Client: One acidic residue stands out at this site: a glutamate on a helix of the target, set among leucines, with an aspartate four residues further along. The target is a RelE/ParE-family toxin of a type II toxin-antitoxin system, from an unclassified Caulobacter. The binder is a nanobody, and numbering is sequential along each chain.
Target: MSFTVSVSARAQTDVRRLDVQLSAHSPRAAARLGLLLENALDSLVEAPMRGRLVGRTAREINIPFGRSGYIIRYRVSGRRVIVTRIWHGLEDREP
Starting nanobody: QVQLVESGGGLVQAGGSLRLSCAASGRTSSIRRMGWFRQAPGKEREFVAVVSVRLGLPDYAHSVKGRFTISRDNAKNTVYLQMNSLKPEDTAVYYCAVELRGGDPGTWHYWGQGTQVTVSS

Folding the sequences together gives this model.
């Protein structure tokens, strides 16, 4: 059966930061990123274990976008997926 | 399947503010985005603002950017539209709408009944 996917407050802040950064250069690309992220979250509803393990319960998936991409970090607990962070692929990743 | 109940419309003087609310009920777990549209007499319905349910990302029509703010209460499946610095050209019936996951992007599946906003000069 499918999982429930939610996005933490910290990850929503990450998304807003990424949207602001991208919108400054291309509002169209920023709109496409929003849709791409939504599609990525839908994939976790179906197959949350597809991301690589990066700790005991943390997983990551890479989302290609242009010359680089974005990384979604999440954890799976029971039938729940909680997205904890979202970064641009070239960023320093803070905990 | 999804029911939308709008409130908060009314008459306000130019420069004033109003806050619209839209509460969603029913099969709300499949909602991808919630948004506001408006239709003035003799004009086509136009996009005003949208927010993604999971990502919390807003987007706005150019004509309202900086004056209107969309927000959402996750716990209540309720979206709000804070309208500041209102102008007579903002006069319209405002509609709440939802976009479901799994459908074509930009397809709005359910609509509210609308709430009238009238801005007098």
């Amino acid at each position: 059966m499918s999982f429930t996917v939610s996005v933490s407050a910290r990850a929503q802040t990450d998304v807003r930061r990424l949207d602001v950064q991208l919108s400054a250069h291309s509002p169209r690309a920023a709109a496409r990123l929003g849709l791409l992220l939504e599609n990525a979250l839908d994939s976790l509803v179906e197959a949350p274990m597809r991301g690589r393990l990066v700790g005991r319960t943390a997983r990551e998936i890479n989302i290609p976008f242009g010359r680089s991409g974005y990384i979604i970090r999440y954890r799976v607990s029971g039938r729940r997926v909680i997205v904890t962070r979202i970064w641009h692929g070239l960023e320093d990743r803070e905990p | 399947q999804v029911q939308l109940v709008e409130s908060g419309g009314g008459l306000v003087q130019a420069g004033g503010s109003l806050r619209l609310s839209c509460a969603a009920s029913g099969r709300t777990s499949s909602i991808r985005r919630m948004g506001w549209f408006r239709q003035a007499p003799g004009k086509e319905r136009e996009f005003v603002a949208v927010v993604s349910v999971r990502l919390g990302l807003p987007d706005y029509a150019h004509s309202v950017k900086g004056r209107f703010t969309i927000s959402r209460d996750n716990a209540k499946n309720t979206v709000y539209l804070q309208m500041n610095s209102l102008k007579p050209e903002d006069t319209a019936v405002y509609y709440c709408a939802v976009e479901l996951r799994g459908g074509d992007p930009g397809t709005w599946h359910y609509w509210g009944q609308g709430t009238q906003v009238t801005v007098s000069s």
What holds the two together at the start?

Consultant: The glutamate is E38 and the aspartate D42. All structures and binding effects here are predicted in silico; none is measured. In the starting model, the nanobody's R54, in CDR2, forms salt bridges with both acids. Its neighbours L55 and L57 cover greasier ground: L55 lies against the target's L37, E38 and L41, and L57 against V15 and D19. R32 in CDR1 rests on E38. From CDR3, R101 pairs with D42 and P105 touches L35.

Client: Take a mutant with two CDR2 substitutions, S52->R and R54->Q. Up, down, or flat: binding after the pair?

Consultant: Up, by prediction, so both join the baseline. S52 has only slight contact with the target's E38, whereas R52 forms a salt bridge with it and also reaches G34. Q54 loses the arginine's salt bridges to E38 and D42, but its side chain hydrogen-bonds to the backbone of V5. The new charge pair at 52 may offset the loss at 54, though the two effects can't be separated here.

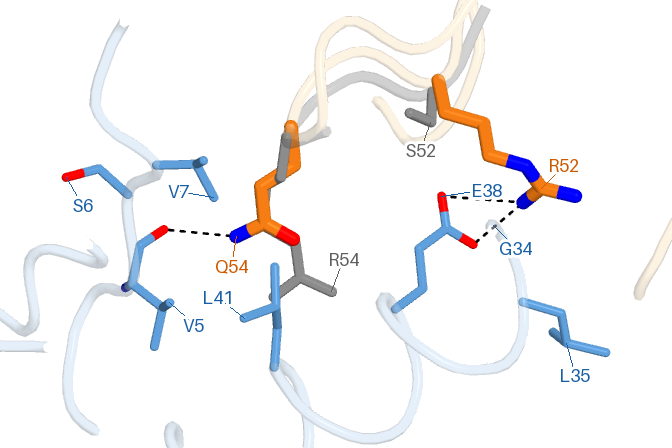
S52->R and R54->Q near the target's V5, G34, E38 and L41; old side chains gray, new ones orange, target residues blue. Dashes in these pictures mark polar contacts in a single prediction; some don't hold up in repeat predictions, and the text doesn't count them.

Client: Next, Q54->S and L57->V, both in CDR2. Keep or toss, binding-wise?

Consultant: Toss; predicted binding worsens greatly. Q54 bonds to the backbone of the target's V5 and lies against L41, while L57 covers V15 and D19. The mutant's modelled pose is too uncertain to read new contacts from. Both replacements are smaller, so lost reach is a plausible cause, but neither can be blamed alone.

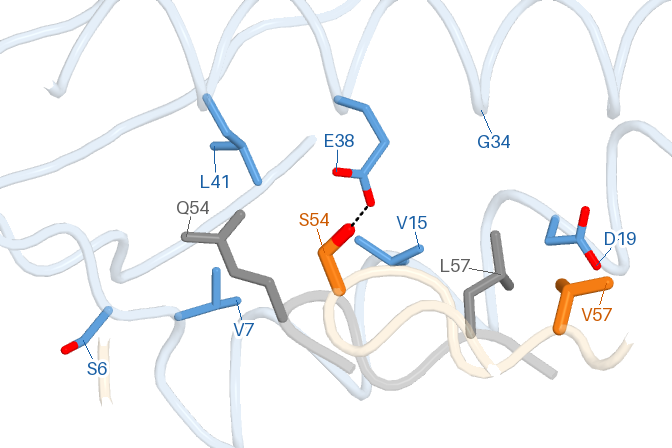
Q54->S and L57->V, with the target's V7, V15, D19, E38 and L41.

Client: Is this binder improved by L55->G with G56->L, side by side in CDR2?

Consultant: It appears not; predicted binding is far worse. In the baseline, L55 nestles against the target's V15, G34, L37 and E38, and the backbone of G56 hydrogen-bonds to R16. The mutant's placement can't be trusted. Glycine has no side chain to fill the leucine's place, which probably hurts, but the share due to L56 is unknown.

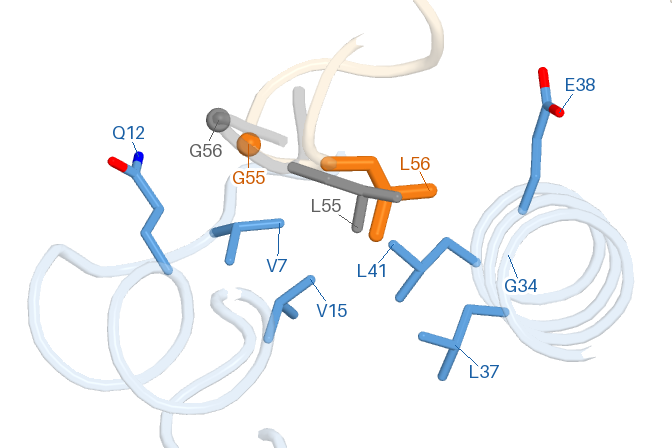
L55->G and G56->L, with the target's V15, G34, L37 and E38.

Client: Now R52->S in CDR2 with H109->D in CDR3. Up, down, or flat?

Consultant: Down, and far, by prediction. S52 keeps only a faint touch on the target's E38, losing the salt bridge and the contact with G34. Position 109 has no steady target contact before or after, so the contacts don't show what D109 contributes.

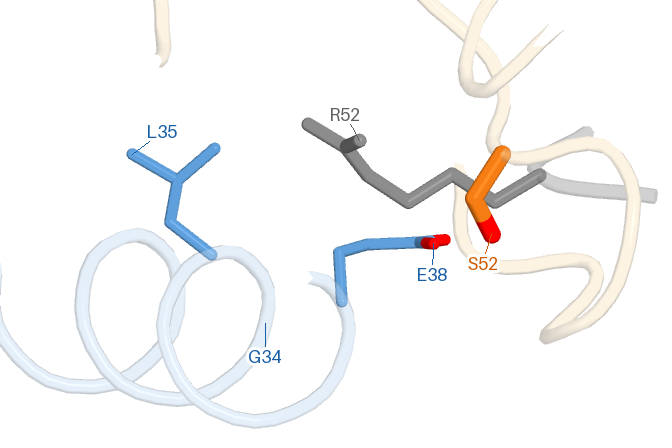
R52->S, with the target's G34, L35 and E38.

Client: And R52->S alone: keep or toss, binding-wise?

Consultant: Toss; predicted binding worsens, though less than with H109->D alongside. S52 hydrogen-bonds to the target's E38 but loses the salt bridge and G34. Q54 shifts its side-chain bond from the backbone of V5 to that of V7. The likely reason for the drop is that serine is too small and uncharged to replace what arginine does here.

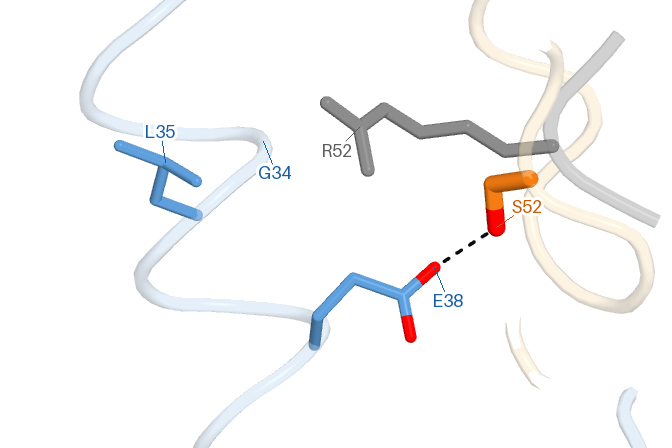
R52->S as a single substitution, with the target's G34, L35 and E38.

Client: Is this binder improved by R52->W?

Consultant: It appears so, by prediction, and W52 enters the baseline. The salt bridge to the target's E38 goes, but the tryptophan lies against G34, L35 and E38, and P105 regains its contact with L35. Broad aromatic contact seems to be worth more than the charge at this position.

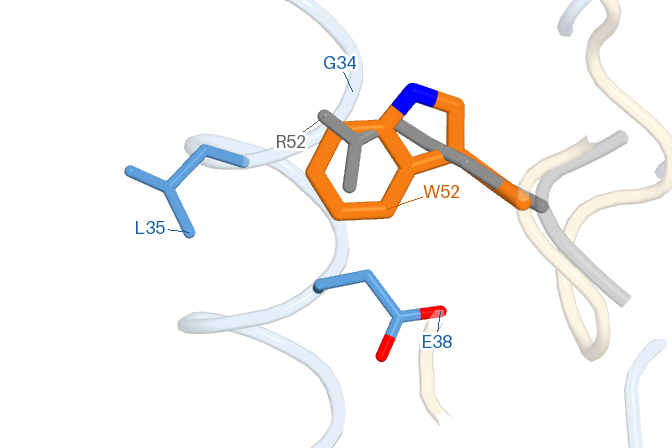
R52->W, with the target's G34, L35 and E38.

Client: Then L57->N in CDR2 with R101->K in CDR3. Up, down, or flat?

Consultant: Down, by a wide predicted margin. N57 still meets the target's V15 but loses D19. K101 keeps a positive charge, pairing with D42 where R101 pairs with E38. Since a salt bridge survives at 101, the polar asparagine on a greasy patch is the likelier culprit, but the pair leaves that open.

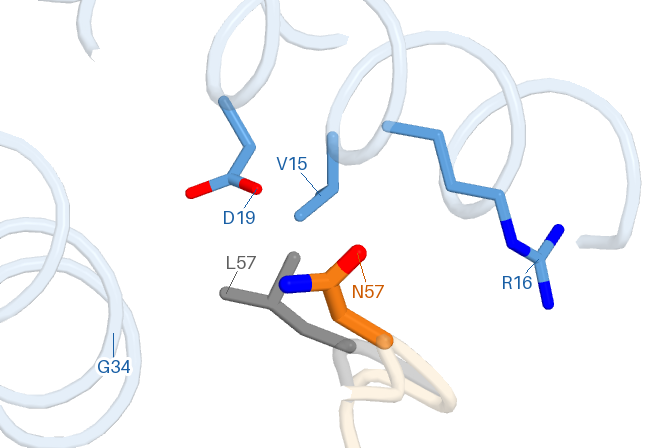
L57->N, with the target's V15, R16, D19 and G34.

Client: Q54->E with L55->N, neighbours in CDR2: keep or toss, binding-wise?

Consultant: Toss; predicted binding falls far. The baseline's Q54 bonds to the target's V5 and Q12 and touches L41, while L55 covers G34, L37 and E38. No reliable pose emerges for the mutant. A glutamate would put negative charge near E38 and D42, and asparagine is a poor stand-in for leucine; either could be responsible.

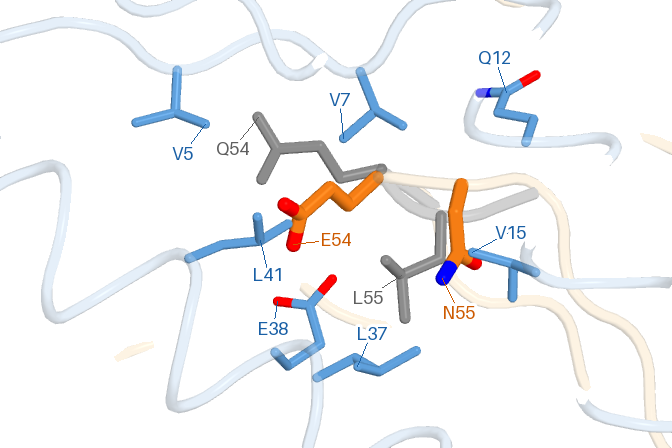
Q54->E and L55->N laid onto the earlier design's pose, with the target's V5, Q12, L37, E38 and L41.

Client: Is this binder improved by Q54->W in CDR2 with T107->V in CDR3?

Consultant: It appears not; predicted binding hardly changes, and the baseline stays. W54 keeps the bonds to the target's V5 and Q12 and spreads over V5, V7, E38, L41, D42 and V45. L55, however, loses E38, and position 107 makes no steady contact either way. The contacts don't explain why so much added surface brings no gain.

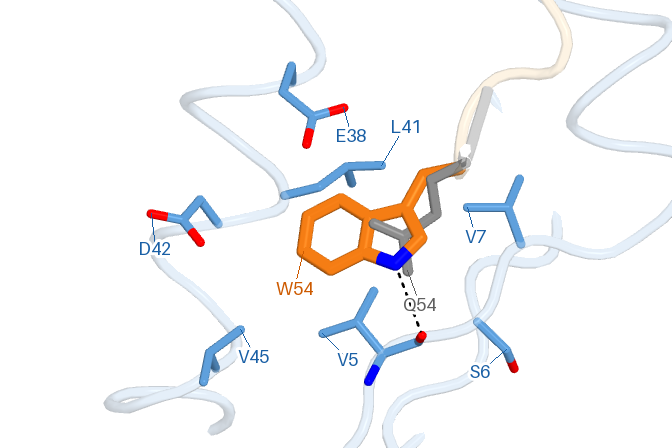
Q54->W, with the target's V5, V7, E38, L41, D42 and V45.

Client: Q54->R with P58->T, both in CDR2. Up, down, or flat?

Consultant: Up, by prediction, and both carry forward. R54 keeps the bonds to the target's V5 and Q12, adds salt bridges with E38 and D42, and lies against V7, E38 and L41. Position 58 has no steady contact with either residue. Positive charge facing two acids is the natural explanation, though T58 may contribute indirectly.

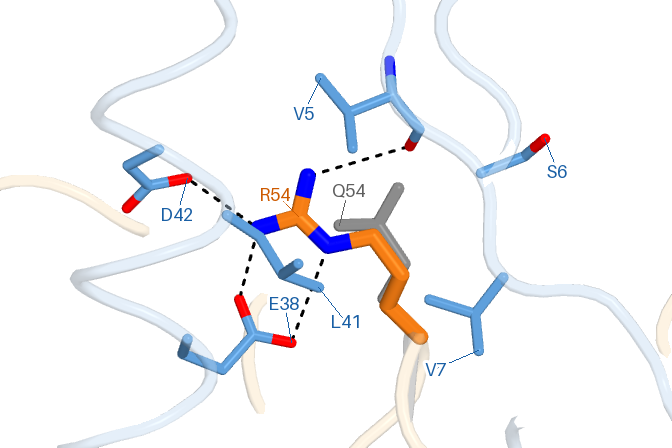
Q54->R, with the target's V5, V7, E38, L41 and D42.

Client: R54->L in CDR2 with P105->S in CDR3: keep or toss, binding-wise?

Consultant: Toss; predicted binding worsens greatly. L54 keeps its backbone bond to the target's Q12 and its contact with L41, but loses both salt bridges and the bond to V5. S105 no longer touches L35. A leucine can't pair with acids, which probably matters, but the serine's share is unclear.

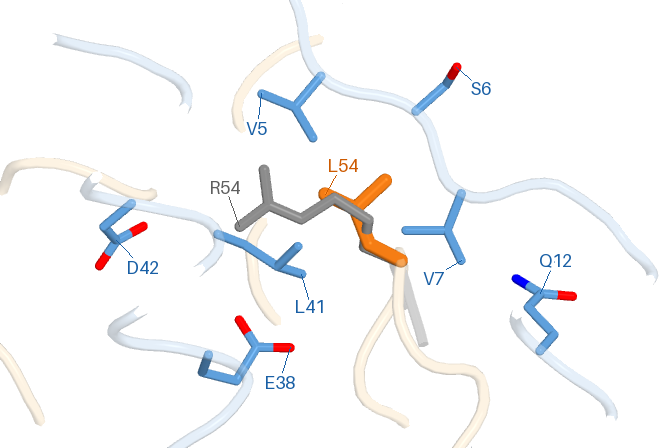
R54->L, with the target's V5, Q12, E38, L41 and D42.

Client: Is this binder improved by R54->K with L55->F, both in CDR2?

Consultant: It appears not; the prediction is far worse. At stake are R54's links to the target's E38 and D42 and L55's fit against V15, G34, L37 and E38. The mutant's pose is unreliable, so the contacts can't say which substitution does the harm.

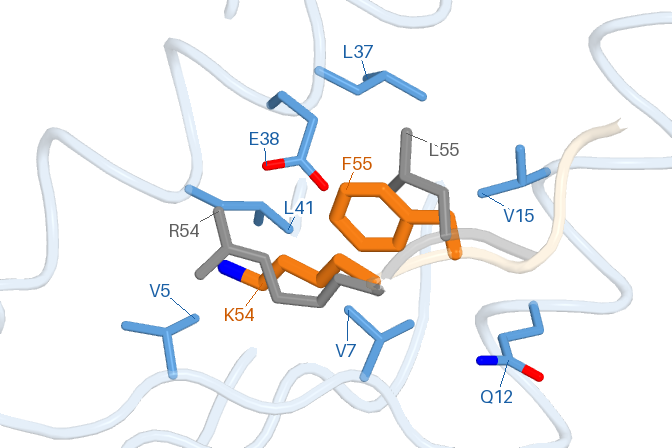
R54->K and L55->F laid onto the earlier design's pose, with the target's V15, L37, E38 and L41.

Client: R32->I in CDR1 with R101->Y in CDR3. Up, down, or flat?

Consultant: Down, and steeply, by prediction. I32 still touches the target's E38 but not L35. Y101 rests on D42 without R101's salt bridges to E38 and D42. Removing two positive charges beside an acidic pair is the probable cost, with no way to divide it between them.

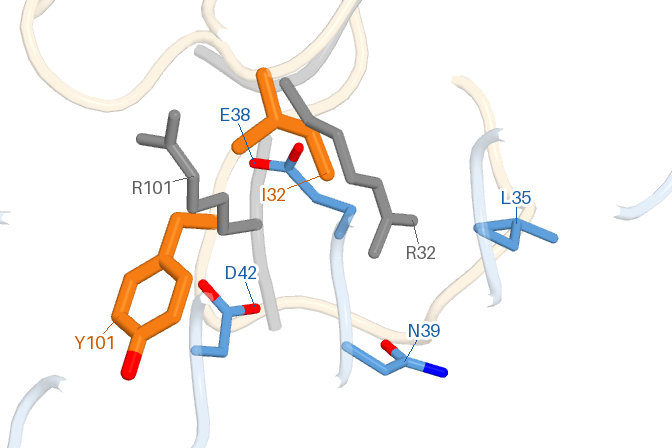
R32->I and R101->Y, with the target's L35, E38, N39 and D42.

Client: R54->L alone: keep or toss, binding-wise?

Consultant: Toss; predicted binding is far worse, so this substitution is damaging even without P105->S. L54 again keeps only the target's Q12 and L41. R32 swings into salt bridges with E38 and D42, yet that apparently doesn't make up for the arginine lost at 54.

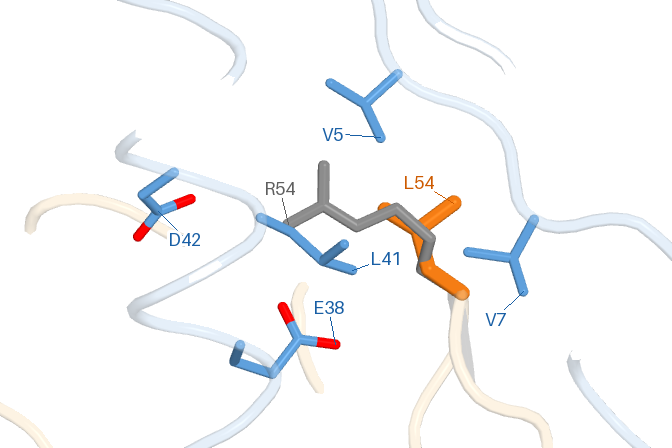
R54->L as a single substitution, with the target's V5, V7, E38, L41 and D42.

Client: Is this binder improved by L55->M with L57->R in CDR2?

Consultant: It appears not; predicted binding drops far. M55 keeps the target's L37 and E38 but loses V15 and G34. R57 gains a salt bridge with D19 but gives up V15. The new charge pair seems not to repay the lost greasy contact, though the two changes stay entangled.

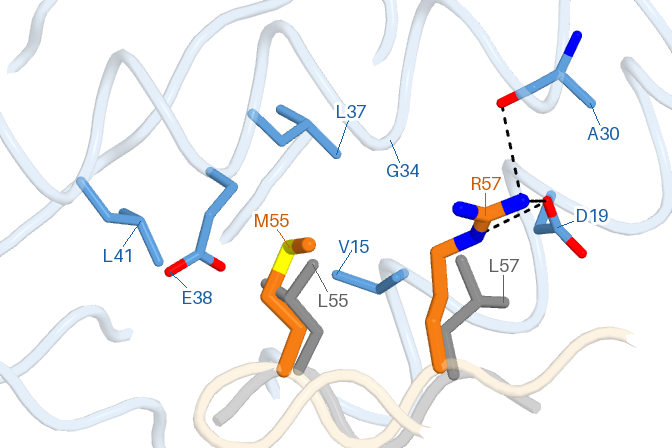
L55->M and L57->R, with the target's V15, D19, G34, L37 and E38.

Client: L55->N with G56->V, again in CDR2. Up, down, or flat?

Consultant: Down, by a large predicted margin. L55 has four target residues around it, V15, G34, L37 and E38, while G56 only grazes Q12 and R16. The mutant has no dependable pose. Polar asparagine suits that greasy setting badly, but V56 may also do harm.

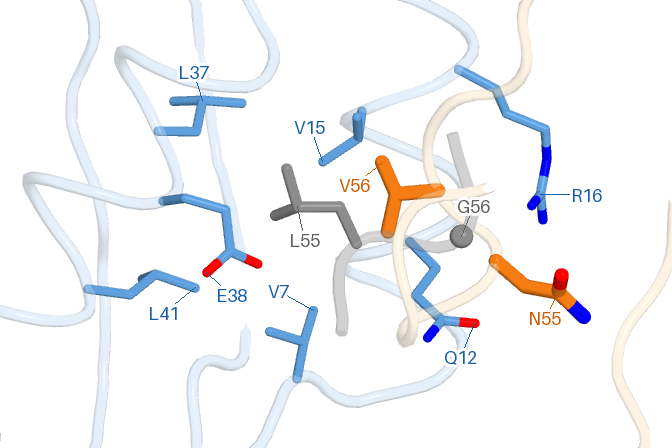
L55->N and G56->V laid onto the earlier design's pose, with the target's Q12, V15, R16, L37 and E38.

Client: R54->K alone, which keeps the charge: keep or toss, binding-wise?

Consultant: Toss; predicted binding worsens greatly. K54 holds its bonds to the target's V5 and Q12, but the salt bridges with E38 and D42 disappear, as do the contacts with V7, E38 and L41. Positive charge alone evidently isn't enough; the arginine's larger head group may be what engages both acids.

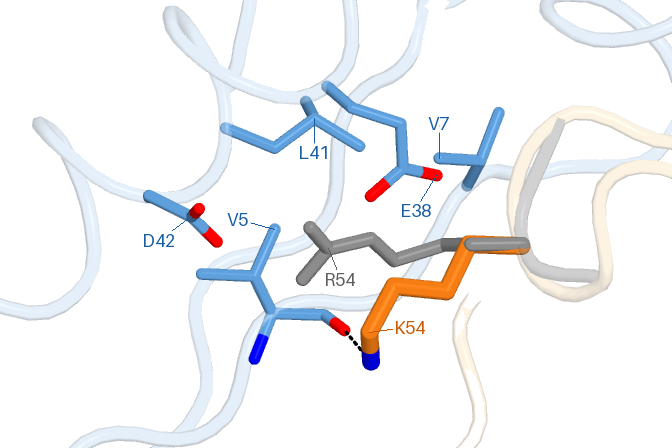
R54->K, with the target's V5, V7, E38, L41 and D42.

Client: Is this binder improved by R32->W in CDR1 with L57->D in CDR2?

Consultant: It appears not; the prediction is far worse. R32 lies against the target's L35 and E38, and L57 against V15 and D19. The mutant's pose is unreliable. An aspartate at 57 would sit near D19, like charge facing like, which is a plausible problem, but W32 can't be cleared.

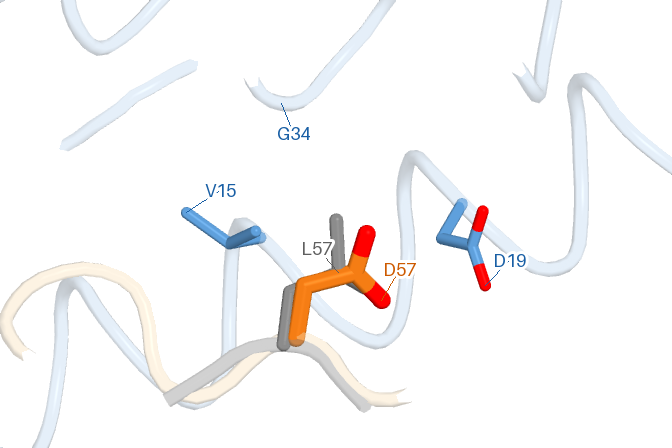
L57->D laid onto the earlier design's pose, with the target's V15, D19 and G34.

Client: So which design is best overall?

Consultant: The baseline left by Q54->R with P58->T. Against the start it carries S52->W and P58->T, with position 54 back to arginine, and its predicted binding is far better.
Final nanobody: QVQLVESGGGLVQAGGSLRLSCAASGRTSSIRRMGWFRQAPGKEREFVAVVWVRLGLTDYAHSVKGRFTISRDNAKNTVYLQMNSLKPEDTAVYYCAVELRGGDPGTWHYWGQGTQVTVSS

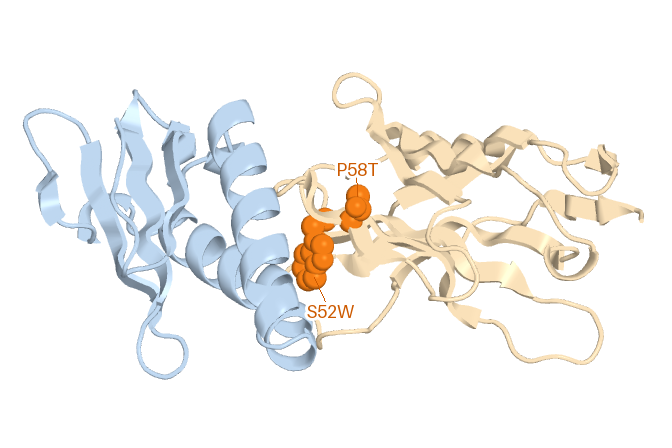
The whole final complex, target pale blue and nanobody pale orange, with the side chains that differ from the start as orange spheres.

Client: What does this target want from a binder?

Consultant: The predictions favor an arginine at 54, facing E38 and D42: leucine and lysine each fail there alone, and tryptophan, tested with T107->V, gains nothing over glutamine. At 52 they favor a broad aromatic against G34, L35 and E38, with tryptophan ahead of arginine and arginine ahead of serine.

Leucines look right at 55, against V15, G34, L37 and E38, and at 57, against V15 and D19. Every replacement tried at either does far worse, but always with a partner, so that advice is firm in pattern and not in proof. The same caution covers keeping arginines at 32 and 101, glycine at 56 and proline at 105.

What to avoid, on these predictions, is trimming or swapping the arginine at 54, or shrinking the side chain at 52. Polar or charged residues at 55 and 57 look risky, as do added acids near E38, D42 or D19. Nor is more contact a goal in itself: the tryptophan at 54 touches much more of the target and is predicted to bind no better.